The target is desumoylating isopeptidase 1, from Amniota.

Target sequence: MEPPNLYPVKLYVYDLSKGLARRLSPIMLGKQLEGIWHTSIVVHKDEFFFGSGGISSCPPGGTLLGPPDSVVDVGSTEVTEEIFLEYLSSLGESLFRGEAYNLFEHNCNTFSNEVAQFLTGRKIPSYITDLPSEVLSTPFGQALRPLLDSIQIQPPGGNAVGRPNGQS

Starting nanobody, numbered sequentially rather than by an antibody scheme: EVQLVESGGGLVQPGGSLRLSCAASGFTLNLYFESWVRQAPGKGLEWVSYIASPPGDKNYADSVKGRFTISRDNSKNTLYLQMNSLRAEDTASYYCARRVFFAPEFAVWGQGTLVTVSS

Co-folded model of the target and the binder:
């Protein structure tokens, strides 16, 4: 009997601010931030992420954000591509519909954390998931929240994954 | 409202050069990222380059590094992509796009300009 296949699971981490948060946050927030994090899960030779358009995929590094700023090893999974895509379809029809997207409470990193746990039993690094609460702990962050909640966000590219009738 | 309009595409021989332009109109916020993205026939989107505005930091896909140069003329509110040493695999529709520094999604896209590299 052949051993089960193990598939590597990676977390692509993007600093959306490309270093500006690190340079400006002490002055603007009174609190040091190291970045503004967006993440995606790479497994089965595709990159998967969540945005206001729902769950999307692309070839690794194929988003409009360019290359990731870092790559984190999240472990390995026995979950096959077929089972994984069925799982994502279910998430896209429920918890991770595009309409549920929220920059602070239900975002791309919420998705990556959920998927990482499903695939490997491991959470993504906490500095990523803690970022919204760190921003909202400052007076500037509290003042900024109503503005950010009103902004319409367009997907960064990729192919829709999940709901049969799509999202958007 | 911001609008982006690409121009400068066309037919060019291998080894040739083209300069793409992306003219922006309307009021814009400071502190945004501008990108060039391309889509070859029958393929998905491929990121090519970005520039931060400000401070002007740039980056390129490995497939174009050393051959393409992104730049911006703030006085004309225009983004450029200088493409040198063009190859057949550079054939694609080229799009410019703009995003804010705190969200992964792009708020504004151009309509695209076609570049064909053929003998």
């Amino acid at each position: 009997m052949e051993p089960p296949n193990l598939y590597p699971v990676k977390l692509y981490v993007y600093d959306l601010s490309k270093g500006l948060a690190r340079r400006l946050s002490p002055i603007m927030l009174g609190k040091q931030l190291e970045g503004i994090w967006h993440t995606s899960i790479v497994v089965h030779k595709d990159e998967f992420f969540f945005g206001s358009g729902g769950i999307s995929s692309c070839p690794p590094g194929g988003t409009l954000l360019g290359p990731p700023d870092s790559v984190v090893d999240v472990g390995s999974t026995e979950v096959t591509e077929e089972i994984f895509l069925e799982y994502l379809s279910s998430l896209g029809e429920s918890l991770f519909r595009g309409e549920a997207y929220n920059l602070f409470e239900h975002n791309c990193n919420t998705f990556s954390n959920e998927v990482a746990q499903f695939l490997t039993g491991r959470k993504i690094p906490s500095y990523i998931t803690d970022l919204p609460s760190e921003v909202l702990s400052t007076p500037f962050g509290q003042a900024l929240r109503p503005l950010l909640d009103s902004i319409q966000i367009q997907p960064p590219g990729g192919n829709a994954v999940g709901r049969p009738n799509g999202q958007s | 409202e911001v609008q982006l309009v690409e121009s400068g595409g066309g037919l060019v021989q291998p080894g040739g050069s083209l300069r793409l332009s992306c003219a922006a109109s309307g009021f814009t916020l400071n502190l945004y990222f501008e990108s060039w993205v391309r889509q070859a026939p029958g393929k998905g989107l491929e990121w090519v380059s970005y520039i931060a505005s400000p401070p002007g930091d740039k980056n390129y896909a490995d497939s174009v590094k050393g051959r393409f140069t992104i730049s911006r003329d703030n006085s004309k509110n225009t983004l450029y992509l200088q493409m040198n040493s063009l190859r057949a695999e550079d054939t694609a529709s080229y799009y410019c796009a703009r995003r804010v520094f705190f969200a992964p999604e792009f708020a504004v896209w151009g309509q695209g300009t076609l570049v064909t590299v053929s003998s």

All structures and binding effects described here are computed, and however reasonable they look, none has been measured.

## Round 1: Position 99

What does R99W do in the nanobody's CDR3? It sharply reduces predicted binding. R99 hydrogen-bonds to the backbone of target L16 and rests against target L65, whereas the tryptophan variant has no reliable placement on the target. A rigid indole probably cannot match the reach and hydrogen-bonding geometry of arginine. The starting design remains the incumbent, the best so far.

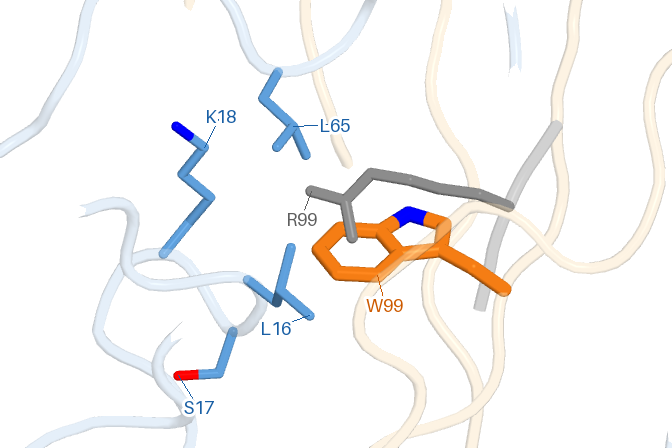
R99W beside target L16, S17, K18 and L65, with the old side chain gray, the new one orange and target residues blue. Throughout, dashed lines are the polar contacts of just the one model drawn; the description keeps to bonds found in a majority of the models.

## Round 2: Along CDR3

How does CDR3 take F102W, A103W, E105K and F106L together? Predicted binding is greatly reduced, and the swaps are dropped. In the incumbent, F102 nestles among target I36, L103, L148 and I151, while A103 grazes target L16. E105 hydrogen-bonds to the backbone of target S52, and F106 leans on target L64. The variant finds no convincing fit, perhaps because the tryptophans crowd the loop or lysine cannot replace glutamate's bond.

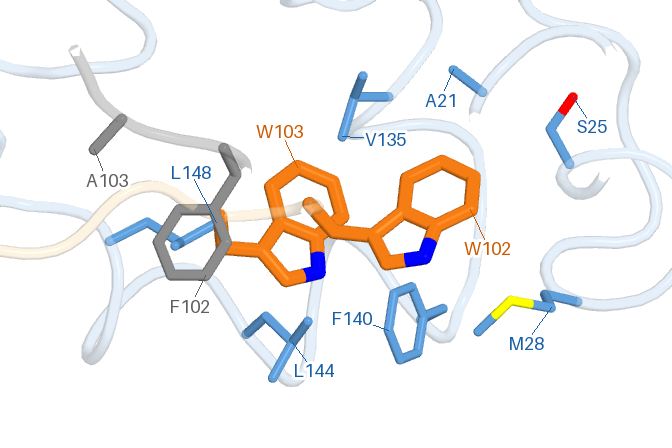
F102W and A103W, with target M28, F140, L144 and L148 among the residues drawn.

## Round 3: Positions 35 and 106

What about S35F in CDR1 with F106H in CDR3? The pair leaves predicted binding much reduced and is discarded. S35 has no lasting contact with the target, so a bulky ring there might disturb the nanobody itself. Histidine also offers target L64 a more polar partner than F106 does. Either could explain why the modelled complex becomes uncertain.

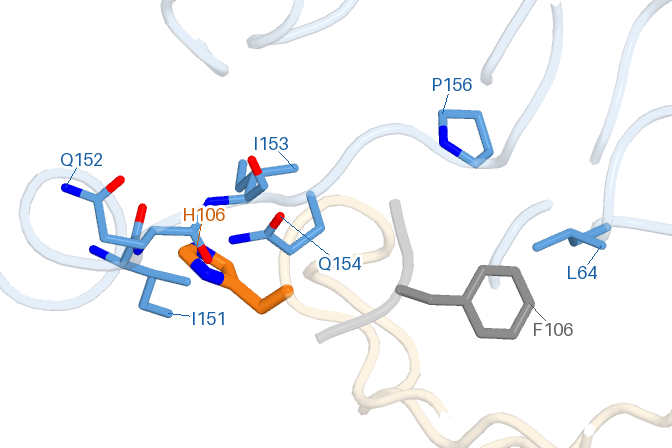
F106H laid onto the incumbent's structure, near target L64, I151 and Q154.

## Round 4: Position 107

Does a lone hydroxyl, A107S in CDR3, matter? It does: predicted binding is improved, and this becomes the incumbent. A107 only brushes target Q154, and serine makes no persistent contact, so the contacts do not explain the gain.

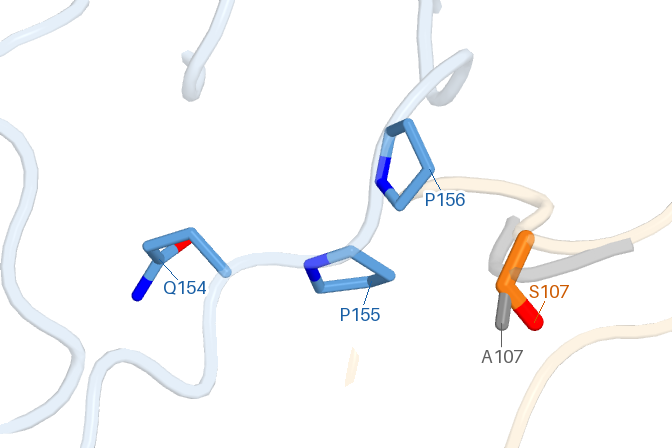
A107S near target Q154, P155 and P156.

## Round 5: Across the loops

Where do F33S, D57L, R99K and F106Y take the design? To heavily reduced predicted binding, so the incumbent stays. F33 in CDR1 covers target S17, K18 and L20, and D57 in CDR2 forms a salt bridge with target R23. Serine gives up that covering surface, and leucine gives up the charge. Lysine may miss R99's bond to target L16, while tyrosine brings a hydroxyl near target L64. No dependable complex emerges, and the blame cannot be divided.

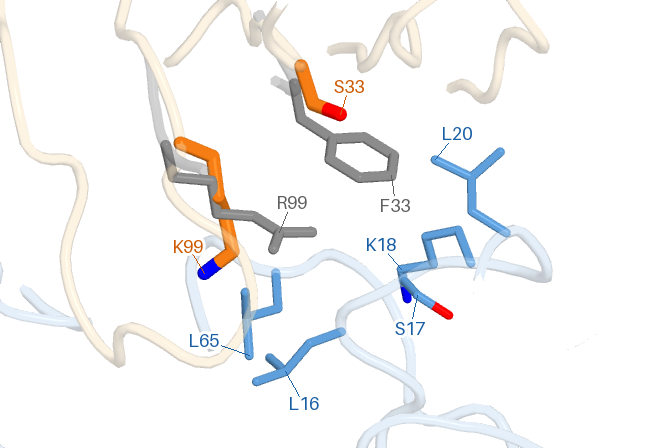
F33S and R99K overlaid on the incumbent's structure, with target L16, S17, K18, L20 and L65.

## Round 6: Positions 104 to 106

What follows from P104N, E105L and F106N in CDR3? Predicted binding is steeply reduced, and none is kept. P104 sits against target L16 and H38, E105 hydrogen-bonds to the backbone and side chain of target S52, and F106 meets target L64. The swaps put polar groups at nonpolar contacts and a nonpolar group at a polar one, which plausibly explains why the variant cannot be placed reliably.

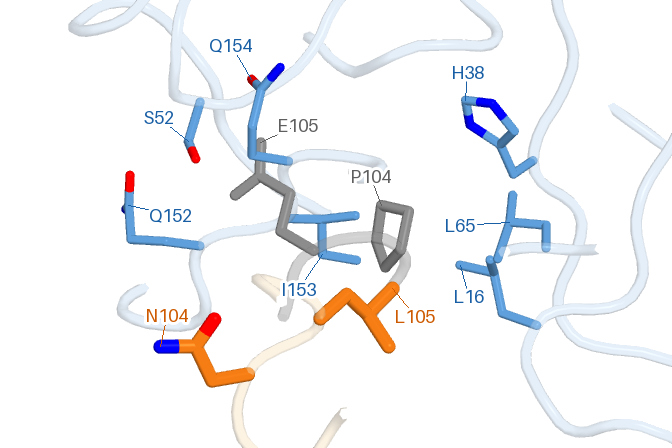
E105L and P104N with target L16, H38, S52 and I153.

## Round 7: Position 101

Is F101I felt in CDR3? Predicted binding is essentially unchanged, and the incumbent stands. Phenylalanine touches target I36, while isoleucine touches target S17 instead. One contact seems to offset the other, suggesting that the ring is dispensable.

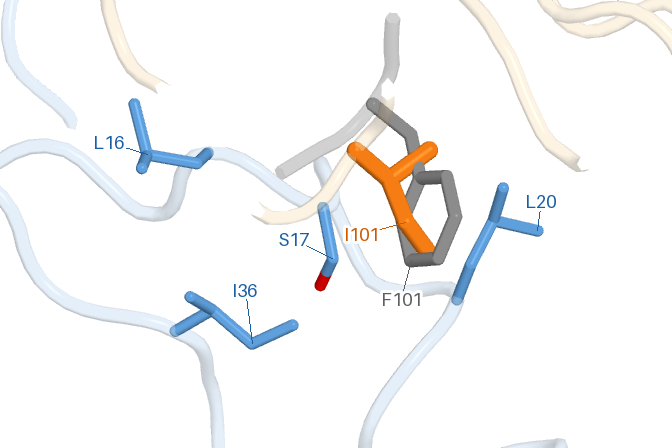
F101I among target L16, S17, L20 and I36.

## Round 8: Positions 33, 34 and 52

What comes of F33I and E34D in CDR1 with A52L in CDR2? Predicted binding improves, and all are carried forward. I33 keeps only target K18 from the patch F33 covered, but the nanobody's L52 now reaches target K18 and L20, where alanine made no regular contact. Position 34 stays off the target. Elsewhere, F101 takes up target L20 as P55 leaves it, and E105 loses touch with target G51. Nonpolar side chains may fit better around target L20 and the stem of K18, though no swap is isolated.

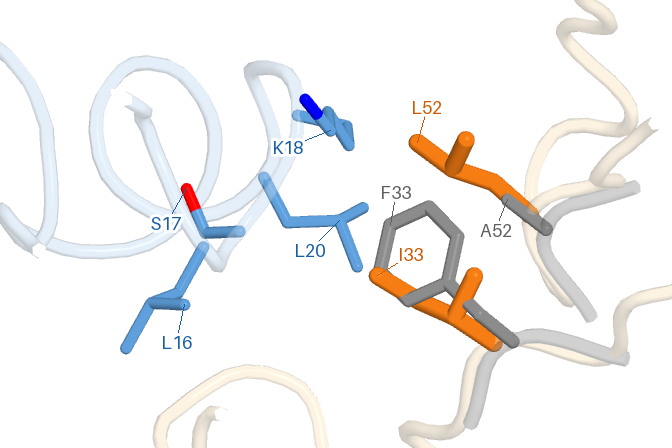
F33I and A52L facing target L16, S17, K18 and L20.

## Round 9: Positions 55 and 101

And if F101I comes with P55G in CDR2? The result is improved predicted binding and a new incumbent carrying both. Glycine gives up proline's contact with target R23. I101 still lies against target S17 and L20, without F101's backbone hydrogen bond to S17. The nanobody shifts, bringing P54 onto target L20, R99 against target L16 and F102 onto target L144, while L31 leaves target L24. Glycine's flexibility may permit this resettling, but F101I was neutral only on an earlier background and could contribute here.

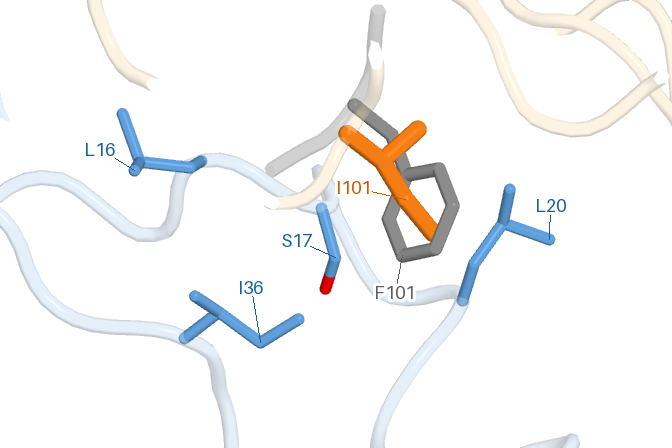
F101I with target L16, S17, L20 and I36 around it.

## Round 10: Positions 29, 54, 100 and 103

How do L29F, P54I, V100T and A103H fare? Together they improve predicted binding and pass into the incumbent. In CDR1, L29 only skims target L147, whereas F29 settles against target L144 and L147. I54 maintains CDR2's contact with target L20, and T100 in CDR3 stays marginal, near target I151. H103 keeps alanine's contact with target L103, adds target L148 and I151, and hydrogen-bonds to the backbone of L148. F106 also gains a backbone hydrogen bond with target Q154. Fuller coverage of these hydrophobic residues is a likely reason, with the credit shared.

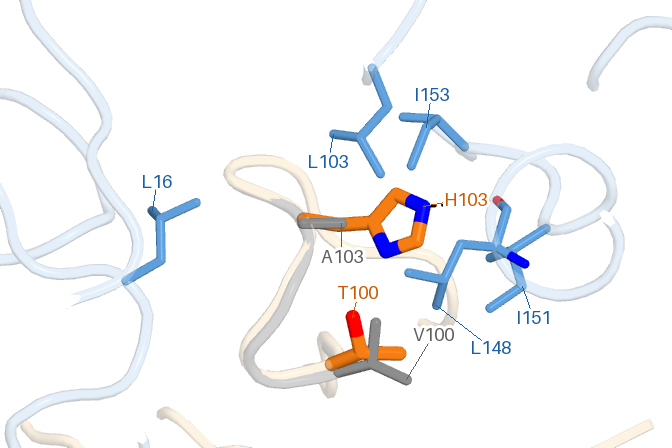
A103H and V100T near target L103, L148 and I151.

## Round 11: Positions 31, 52, 59 and 107

What is the effect of L31N, L52W, N59I and S107P? A large reduction in predicted binding, leaving the incumbent in place. L31 in CDR1 meets target M28, a poor partner for polar asparagine, and tryptophan may overfill the space L52 occupies by target K18 and L20. N59 lightly touches target P67, and S107 skirts target residues 151 to 154, though proline could still distort CDR3. With no credible complex, these remain guesses.

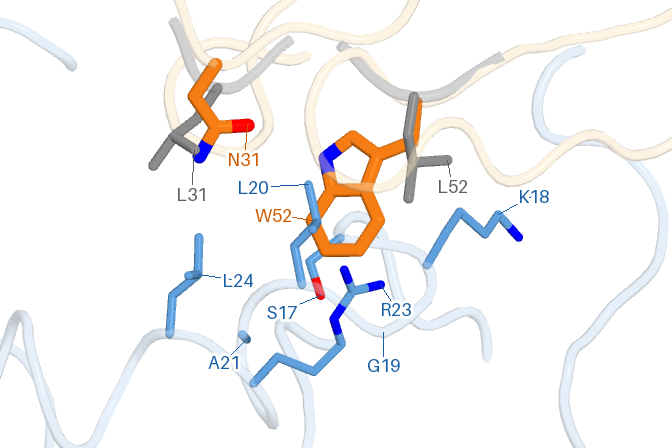
L52W and L31N superimposed on the incumbent's structure, beside target K18, L20, R23 and L24.

## Round 12: Within CDR2

What happens with Y50F, I54L and D57S? Predicted binding is severely reduced, and the set is rejected. Y50 lies along target K18, I54 against target L20, and D57 pairs with target R23. The variant has no trustworthy arrangement on the target. Losing the salt bridge is a tempting explanation, but the missing tyrosine hydroxyl or the altered branching could matter too.

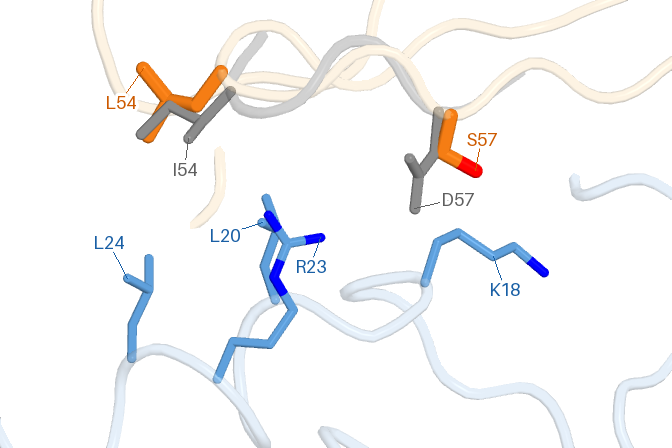
I54L and D57S set on the incumbent's structure, with target K18, L20, R23 and L24.

## Round 13: Positions 33, 99 and 105

How does the design respond to I33R, R99D and E105I? Its predicted binding is strongly reduced, so the incumbent holds. Arginine puts a positive charge where I33 meets target K18. Aspartate lacks R99's length and its ability to donate a bond to target L16, and isoleucine cannot make E105's bonds to target S52. Any of these could be why no clear complex forms in the model.

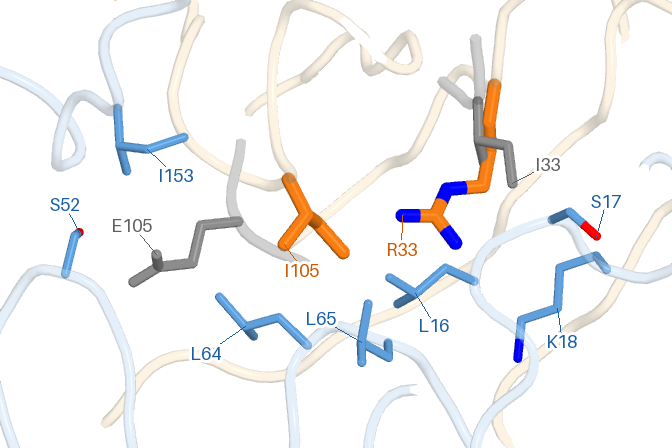
E105I and I33R placed on the incumbent's structure, near target K18, S52 and I153.

## Round 14: Positions 50 and 106

What do Y50E and F106L yield? Markedly reduced predicted binding, and neither is adopted. E50 keeps tyrosine's contact with target K18 and adds a salt bridge to it. L106, however, moves from target L64 to I151 and loses the backbone bond with target Q154. Framework L45 and W47 also leave target L64, and F29 leaves target L144. A97 and R99 pick up target L64, and H103 reaches target Y101, but these gains and the charge pair apparently cannot make up for the losses.

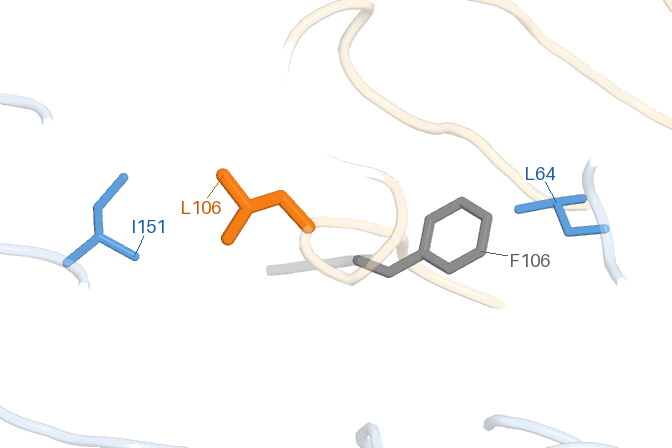
F106L with target L64 and I151.

## Round 15: Positions 50, 104, 105 and 107

Where do Y50L, P104D, E105H and S107V lead? Predicted binding is reduced by a wide margin, and the incumbent is retained. Leucine removes Y50's ring from target K18, aspartate puts charge where P104 meets target L16, and histidine may miss E105's bonds to target S52. Valine replaces a serine that scarcely meets the target. The model offers no firm placement, so the cause stays unresolved.

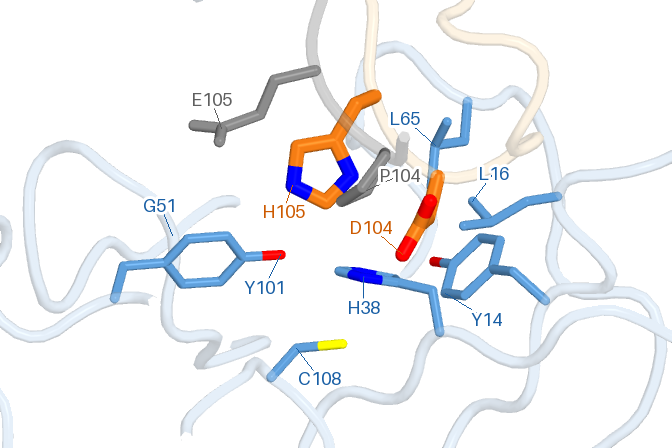
E105H and P104D mapped onto the incumbent's structure, among target L16, H38, G51 and Y101.

## What this target wants

The best design comes from round 10, with predicted binding greatly improved over the start and a confidently modelled interface. It carries L29F, F33I, E34D, A52L, P54I, P55G, V100T, F101I, A103H and A107S.

Final sequence: EVQLVESGGGLVQPGGSLRLSCAASGFTFNLYIDSWVRQAPGKGLEWVSYILSIGGDKNYADSVKGRFTISRDNSKNTLYLQMNSLRAEDTASYYCARRTIFHPEFSVWGQGTLVTVSS

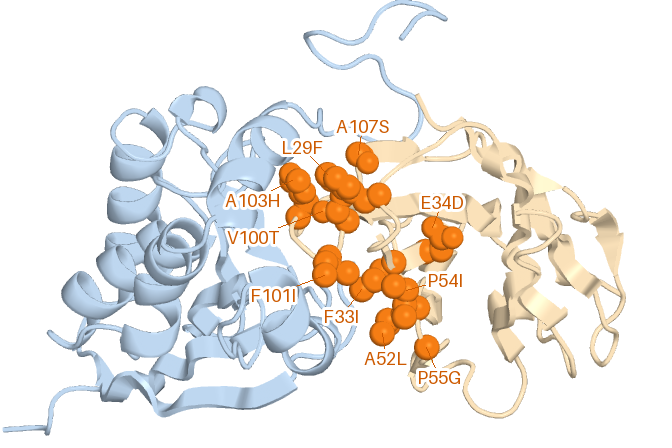
The final complex, with the target pale blue, the nanobody pale orange and side chains that differ from the start as orange spheres.

The predictions favor broad nonpolar coverage. The nanobody's I33, Y50, L52, I54 and I101 surround target K18 and L20, while its F29, F102 and H103 cover the target's stretch from L144 to I151. Nanobody L31 meets target M28, and P104 meets target L16 and H38. F106 joins framework L45, W47 and W109 around target L64.

They also favor specific polar partners: arginine at 99 for the backbone of target L16, glutamate at 105 for target S52, aspartate at 57 for target R23, and histidine at 103 for the backbone of target L148. Small residues, glycine and serine, suit positions 55 and 107.

The clearest thing to avoid is tryptophan at 99. Every variant replacing Y50, D57, P104, E105 or F106 also has much weaker predicted binding, though always alongside other swaps. The predictions favor leaving those residues in place and extending hydrophobic contact around them, rather than trading existing contacts for a new salt bridge.